# A Minibinder Against an Aha1-like Domain, Side Chain by Side Chain

We begin with a helical minibinder of 74 residues, which lay with its second and third helices against an Activator of Hsp90 ATPase homologue 1/2-like C-terminal domain-containing protein from Chloroflexota.

The starting design: GPMTEEELRREFERLRREFRRKAREHGLDPKDVDEFLDYVKREFKGDLARVVAYLRRNSAFIYWFIRELLEEAR

The target: MAAIVKELSIEAAPQRVWGALTQQDEIVQWWANEARVKPEVGSLGEFRFRSPAGVLQFEVAELDEGSKIHWISRKGPPQWSGTSVTWQLTPVQNGTQVVFTHEGFVKKDEVFEQTRGNWQYFLDSLKSYLETGKGTPGFPVFV

Computed backbone of the complex, before any changes:
Amino acid sequence: MAAIVKELSIEAAPQRVWGALTQQDEIVQWWANEARVKPEVGSLGEFRFRSPAGVLQFEVAELDEGSKIHWISRKGPPQWSGTSVTWQLTPVQNGTQVVFTHEGFVKKDEVFEQTRGNWQYFLDSLKSYLETGKGTPGFPVFV
Amino acid sequence: GPMTEEELRREFERLRREFRRKAREHGLDPKDVDEFLDYVKREFKGDLARVVAYLRRNSAFIYWFIRELLEEAR
Repeated sequence: MAAIVKELSIEAAPQRVWGALTQQDEIVQWWANEARVKPEVGSLGEFRFRSPAGVLQFEVAELDEGSKIHWISRKGPPQWSGTSVTWQLTPVQNGTQVVFTHEGFVKKDEVFEQTRGNWQYFLDSLKSYLETGKGTPGFPVFV
Repeated sequence: GPMTEEELRREFERLRREFRRKAREHGLDPKDVDEFLDYVKREFKGDLARVVAYLRRNSAFIYWFIRELLEEAR
């Protein structure tokens, strides 16, 4: 089993980071073009990308407000089957330390490496959104 | 440095050939790849530099994208 693990510091309070990860009107500022989510355990979040079209679904498996979110992948690339995502938020002096984990991959193949790269892009987008008000949602189209 | 128009066209065709070659492994007809690539070109308004960059970054995902588009067309 393989995992993607990333850490970043965001100059925003944990509750602000929590909002960006759980509110559909915020998720569309840094990640998906469209989102339909509820911050409830057992709910199925849907995240739509428009260029090219693609739909991801994550089930919310755990919610510890302001500190932890656990998502189970339910729709996505076939290689995401059996994988899950964890967001761990820890308060630090000037904001929040975020530990992001996407784990349960069968092997480190090309899909794994491109998933890792795409998460780096979107984590940078999240940080920019929370720190400057501007993210870069949707698939990367820059050089 | 930036790729020239000829280099971009050559790289695009290289990617097309590879995606078509592997299409059957993913349960797809090579013609489905061609339709997808036409769709991508339209989405980027024919900007070949952006198309090539996108395809290189997402080369492992294109078969899932194609399957998603076929499902929506049903």

Helix 3 made most of the contacts. Its Phe61 sat among the target's Pro77, Val111, Gln114 and Thr115, its Trp64 lay across target residues including Leu56 and Pro77, and its Glu68 and Glu72 formed salt bridges with target Lys75 and Arg48. Helix 2 met the target loop carrying Pro52.

Every verdict on binding was a prediction from scoring a modelled interface, so neither structures nor outcomes were measured. A script made each design by mutating the best one so far, which I'll call the template.

## Binder positions 59 to 61 and the target helix

The first design, p.Tyr39Gln + p.Phe44Val + p.Phe61Met, tied with the template by the score and was not kept. Gln39 lost a hydrogen bond to the backbone of target Arg50, and Val44 fell short of target Val141. Met61 still lay against the target's Pro77, Val111 and Gln114, suggesting that a flexible hydrophobic chain could stand in for the ring.

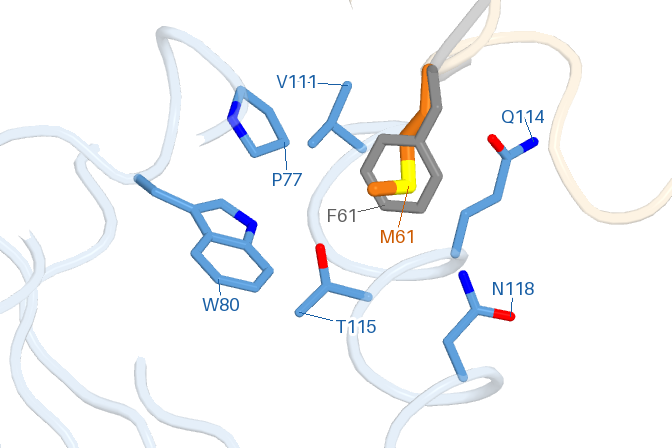
Here is p.Phe61Met, with the old side chain gray, the new one orange, and target residues including Pro77, Val111 and Gln114 blue. In every panel, a dashed line is a polar contact in that particular model; the discussion ignores those that don't recur across predictions.

On its own, p.Phe61His was inferior by the score. Of the phenylalanine's target partners, histidine held on to Val111 alone. A smaller, more polar ring probably suited this largely nonpolar patch less well.

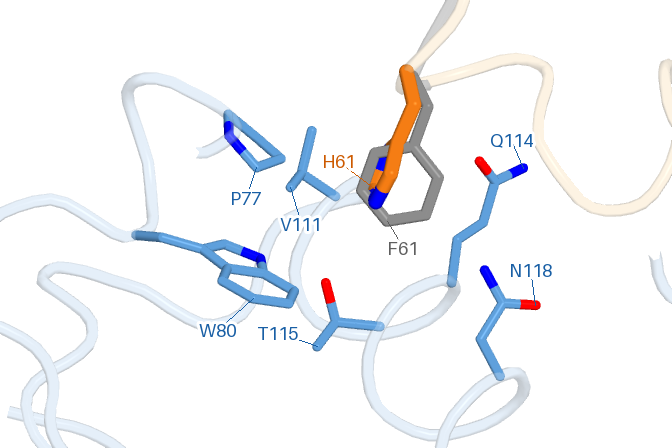
The mutation p.Phe61His is shown among target Pro77, Val111, Gln114 and Thr115.

The score also rated p.Arg56His + p.Phe61Trp + p.Arg67Met inferior. Binder positions 56 and 67 hardly engaged the target before or after. Trp61 reached target Trp80 but gave up Gln114, while the binder's Trp64 lost its hydrogen bond to the backbone of target Gly76. The larger ring may have nudged the helix out of place.

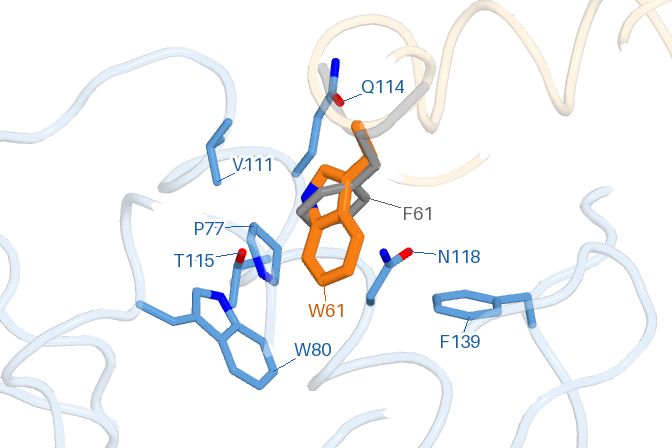
This view shows p.Phe61Trp beside target Pro77, Trp80 and Val111.

Next came p.Tyr39Asp + p.Ala60Leu + p.Glu72Lys, far inferior by the score. The binder could not be placed reliably, leaving only the old contacts to reason from. Lysine put a positive charge where glutamate had paired with target Arg48, and aspartate removed a ring from target Pro52. Either could have hurt, as could the leucine.

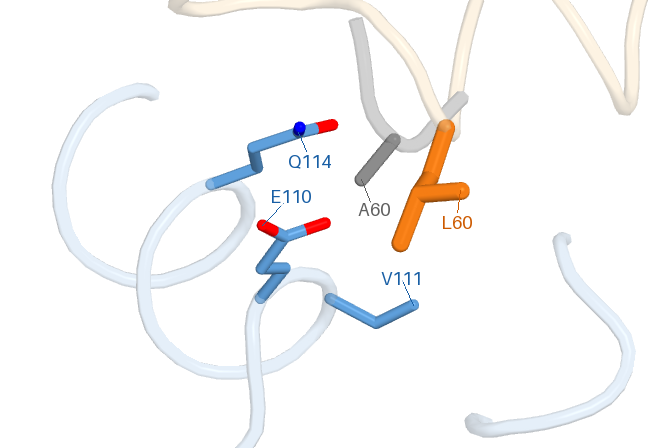
Target Glu110, Val111 and Gln114 are drawn around p.Ala60Leu.

With p.Glu43Met + p.Ala60Tyr + p.Phe61Gln, the design was far inferior by the score, and its position on the target was uncertain. Methionine could not be expected to reproduce Glu43's hydrogen bond to target Ser51, tyrosine added bulk, and glutamine made a hydrophobic contact polar. Their effects could not be separated.

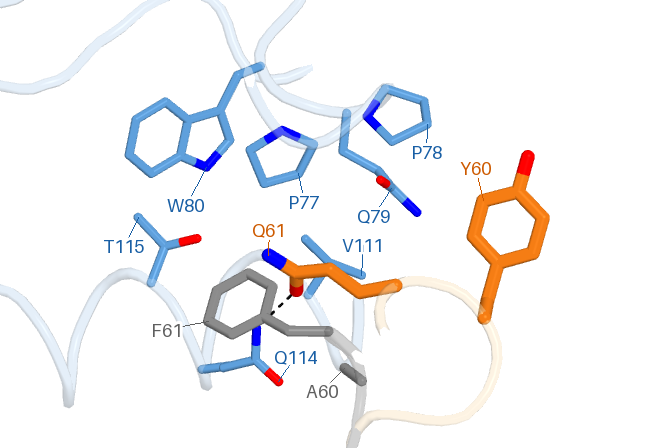
The pair p.Ala60Tyr + p.Phe61Gln appears with target Pro77, Trp80, Val111 and Gln114.

A single mutation, p.Ser59Leu, proved far inferior by the score. Serine had hydrogen-bonded to target Gln114 through both backbone and side chain, whereas leucine gave no dependable model of the complex. A greasy, branched side chain was perhaps a poor match for this polar spot.

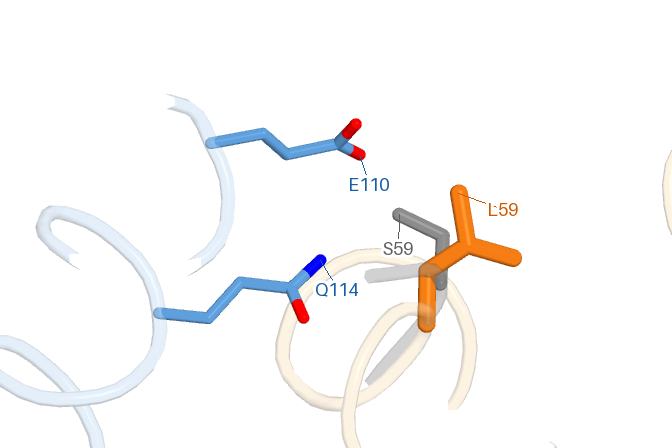
Here p.Ser59Leu is seen with target Glu110 and Gln114.

By the score, p.Glu43Ile + p.Arg50Gln + p.Phe61Lys was far inferior, and no convincing arrangement emerged. The binder's Arg50 had only grazed target Val141. Likelier causes were the charge introduced at position 61, which would be costly to bury, and the loss of Glu43's hydrogen-bonding group.

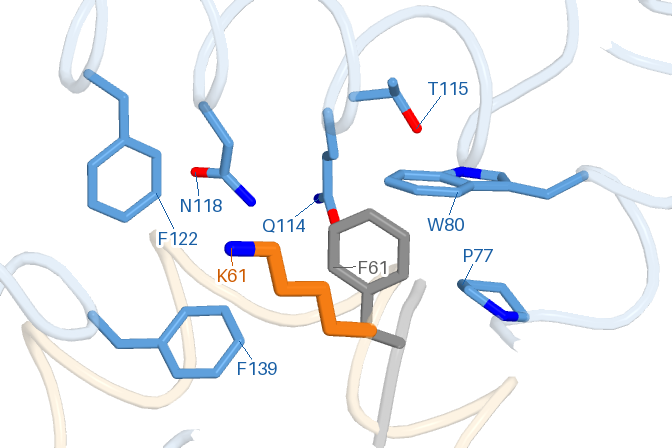
Laid onto the template's pose, p.Phe61Lys is shown near target Pro77, Trp80 and Phe139.

The combination p.Ala60Val + p.Phe61Leu + p.Arg67Leu came out far inferior by the score, with no trustworthy contacts to read. Every new side chain was hydrophobic, so greasiness alone was evidently not enough. Leucine may have fitted against target Pro77 and Val111 less well than a flat ring or pliable methionine, though it was not tested alone.

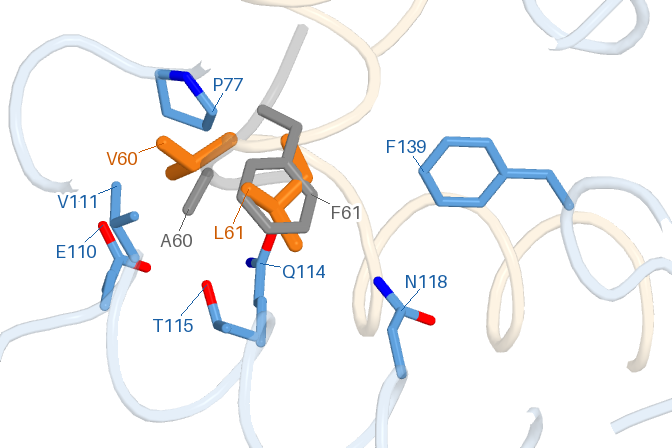
This close-up places p.Ala60Val + p.Phe61Leu beside target Pro77, Glu110, Val111 and Gln114.

For p.Arg50Ile + p.Tyr54Ile + p.Phe61Gly, the verdict by the score was again far inferior, and the docking was unresolved. The binder lost one ring from target Pro52 and another from the Pro77 patch. Glycine also tends to destabilize helices, which may have added to the cost. The starting design was still the template.

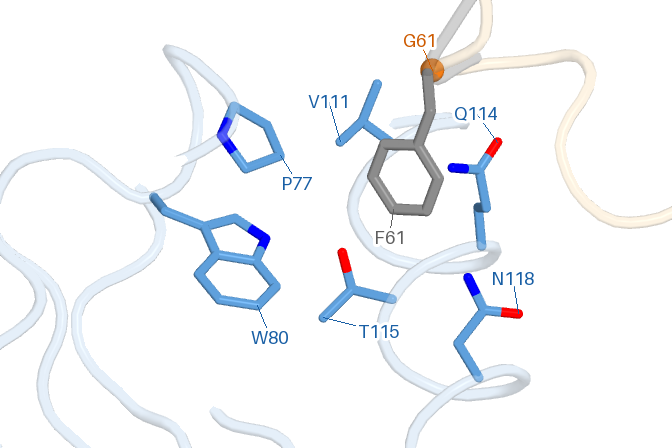
Target Pro77, Val111, Gln114 and Thr115 frame p.Phe61Gly.

## Around the target's Pro52 loop

The design p.Phe36Tyr + p.Tyr54Phe + p.Ser59Gln was superior by the score and became the template. Tyr36 stayed on target Pro52, while Phe54, lacking the hydroxyl, now touched target Val141 as well as Pro52. Gln59 merely brushed target Gln114, which gained a hydrogen bond from the backbone of binder Arg57. Serine's bonds were therefore dispensable here, hinting that leucine's trouble had been its own character. No single mutation could take the credit.

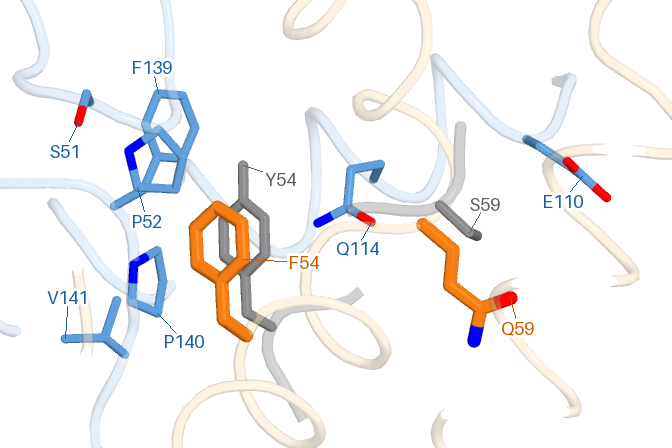
Here p.Tyr54Phe + p.Ser59Gln is drawn with target Pro52, Gln114 and Val141.

Against this template, p.Tyr36Met + p.Glu43His + p.Phe65Glu was far inferior by the score. Met36 still rested on target Pro52, and His43 traded a hydrogen bond with target Ser51 for one with the backbone of target Arg50. Glu65, however, only skimmed the loop, where phenylalanine had nestled against target Pro52 and Phe139. A charge at that nonpolar site was plausibly the main cost.

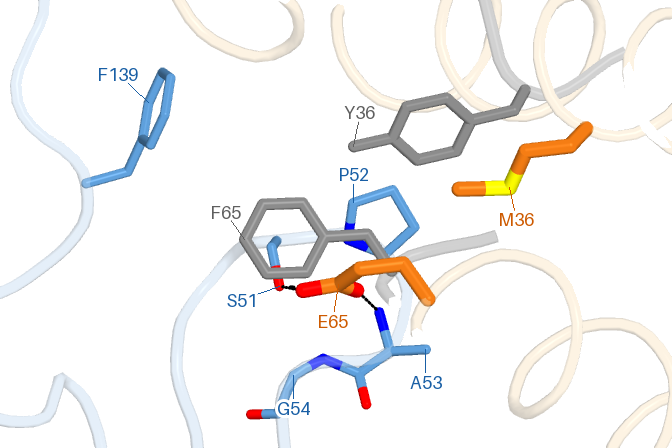
The mutations p.Tyr36Met + p.Phe65Glu appear beside target Ser51, Pro52, Ala53 and Phe139.

The score judged p.Val40Tyr + p.Glu43Asn + p.Glu68Tyr far inferior. Yet Tyr40 reached target Pro52, and Tyr68 lay along target Ala53 to Val55 and hydrogen-bonded to target Arg48. Gone were Glu43's bond to target Ser51 and Glu68's salt bridge with target Lys75. These exchanges did not clearly explain so large a drop.

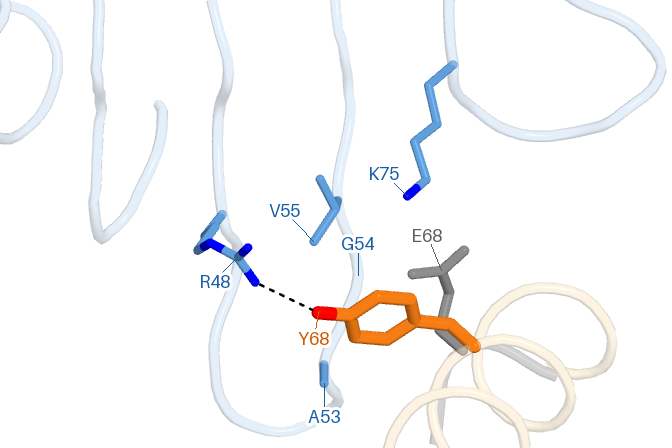
This view shows p.Glu68Tyr with target Arg48, Val55 and Lys75.

Then came p.Arg57Lys + p.Trp64Leu + p.Phe65Tyr, far inferior by the score and without a credible placement. Arg57 had hydrogen-bonded to the target helix, and Trp64 had spanned target Gly54, Leu56, Gly76, Pro77 and Phe139. Leucine probably could not cover that surface, although the lysine or Tyr65's hydroxyl may also have mattered.

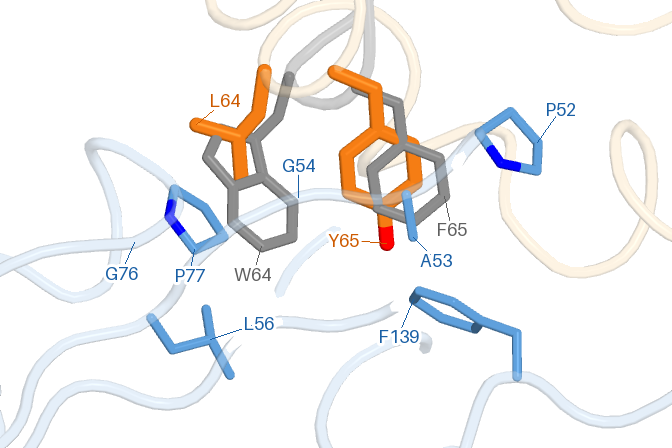
Target Pro52, Leu56, Pro77 and Phe139 accompany p.Trp64Leu + p.Phe65Tyr.

Combining p.Tyr36Arg + p.Ala60Leu + p.Phe65Val gave a far inferior design by the score, too uncertain in structure to interpret. Both replaced rings had leaned on target Pro52. Aromatic faces stack well on proline, so losing them together was a reasonable suspect.

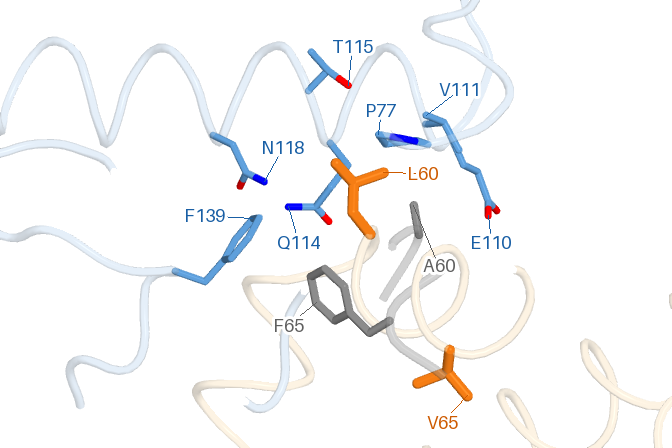
Overlaid on the template's pose, p.Ala60Leu + p.Phe65Val is shown with target Val111, Gln114 and Phe139.

## The edges of the interface and beyond

The mutation p.Pro2Leu left the design about level by the score, and the template stood. Neither residue, in a loop at the binder's amino terminus, made lasting contact with the target.

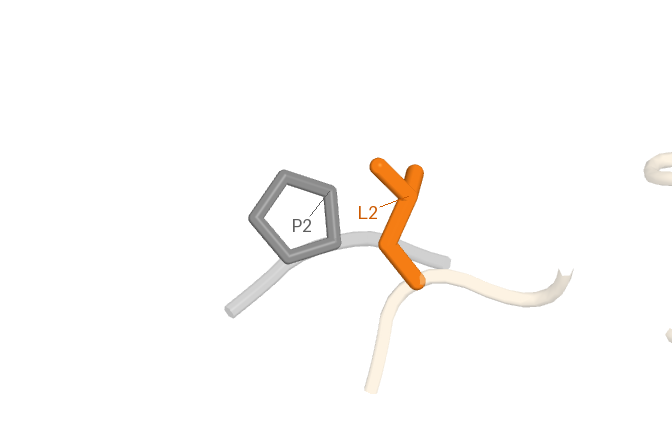
Here is p.Pro2Leu, with no target residue near enough to draw.

By the score, p.Phe54His + p.Asn58His + p.Phe65Trp was inferior. His58 settled against target Phe139 and Pro140, which asparagine had only brushed, and hydrogen-bonded to the latter's backbone. Trp65 kept its predecessor's partners, but His54 lost target Val141. That lost hydrophobic contact, or the added bulk at position 65, may have outweighed the gains.

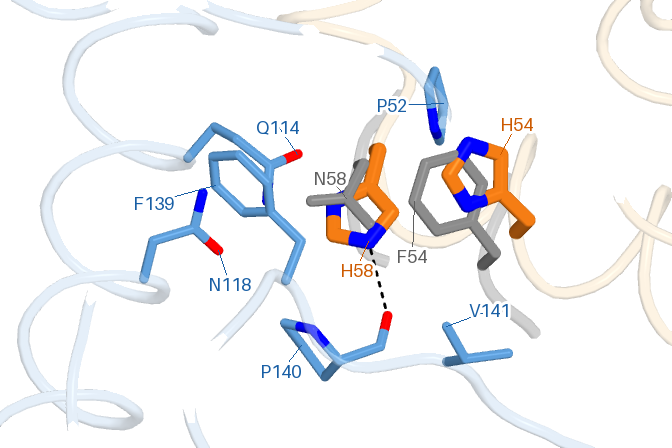
The pair p.Phe54His + p.Asn58His is drawn near target Pro52, Phe139, Pro140 and Val141.

Made alone, p.Arg57Thr was superior by the score and was carried forward. Arginine's hydrogen bonds to target Gly117 and Asn118 disappeared, as did binder Phe44's contact with target Val141. Threonine kept target Pro140, added Val141 and Phe142, and hydrogen-bonded to the Phe142 backbone. A short side chain offering both a methyl and a hydroxyl apparently suited the target's hydrophobic tail.

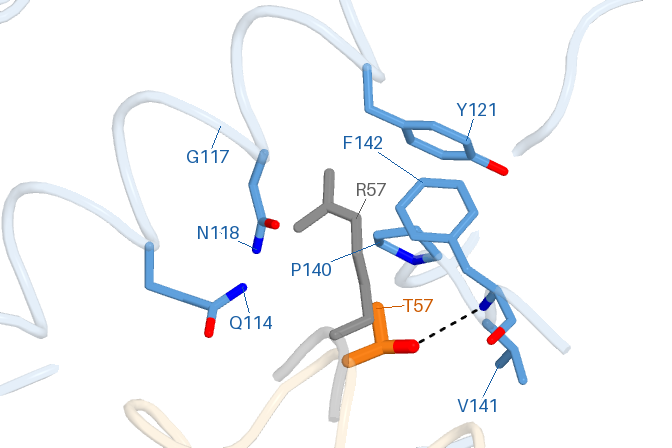
This close-up shows p.Arg57Thr among target Asn118, Pro140, Val141 and Phe142.

Built on that template, p.Tyr39Ala + p.Ala60Ile + p.Glu68Thr was superior by the score and replaced it. Ala39 touched target Pro52, where tyrosine had by then only grazed target Ala53. Ile60 met the same target residues as alanine, Glu110, Val111 and Gln114, with more nonpolar surface. Thr68 lay on target Gly54 and Val55, while binder Glu71 paired with target Lys75. The credit could not be divided, but bulk at position 60 and the loss of Glu68 were evidently both tolerable.

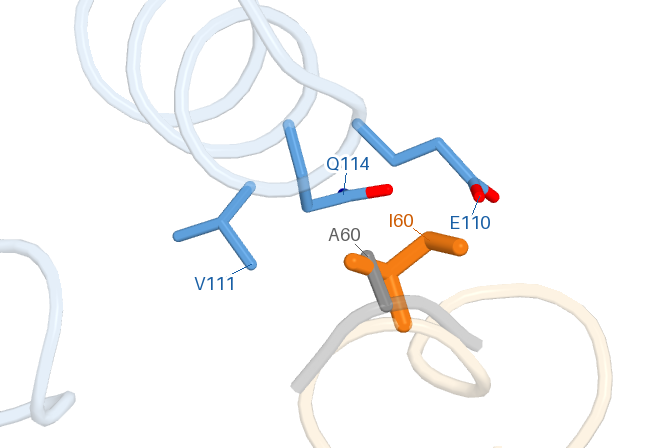
Target Glu110, Val111 and Gln114 are shown beside p.Ala60Ile.

## The interface as a whole

That design was the best overall, far superior to the start by the score, with a confidently predicted interface. It carried p.Phe36Tyr + p.Tyr39Ala + p.Tyr54Phe + p.Arg57Thr + p.Ser59Gln + p.Ala60Ile + p.Glu68Thr.

Its sequence: GPMTEEELRREFERLRREFRRKAREHGLDPKDVDEYLDAVKREFKGDLARVVAFLRTNQIFIYWFIRTLLEEAR

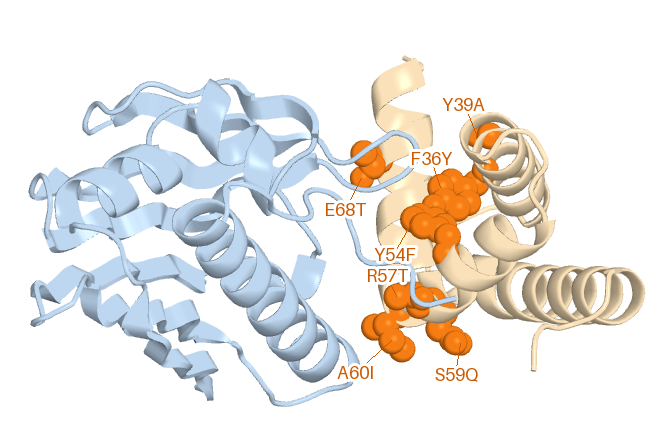
The whole final complex shows the target in pale blue, the binder in pale orange, and side chains changed from the start as orange spheres.

So what did this target want? The predictions favored an aromatic core of binder Phe61, Trp64 and Phe65, covering the target's Gly54, Pro77 and Phe139. Around it they favored binder Tyr36 on target Pro52, binder Phe54 and Thr57 along the target's tail, and binder Ile60 against the target helix. Small residues served at binder positions 39 and 68, with Glu71 and Glu72 facing target Lys75 and Arg48. Of the retained mutations, only p.Arg57Thr was shown to help by itself.

The predictions disfavored leucine at binder position 59 and histidine at 61. With less certainty, because the mutations came in groups, they also disfavored charges in the core, a smaller residue at 64 or 65, and a positive charge at 72. What they favored was keeping the central rings, leaving position 59 polar, and refining the fit around them.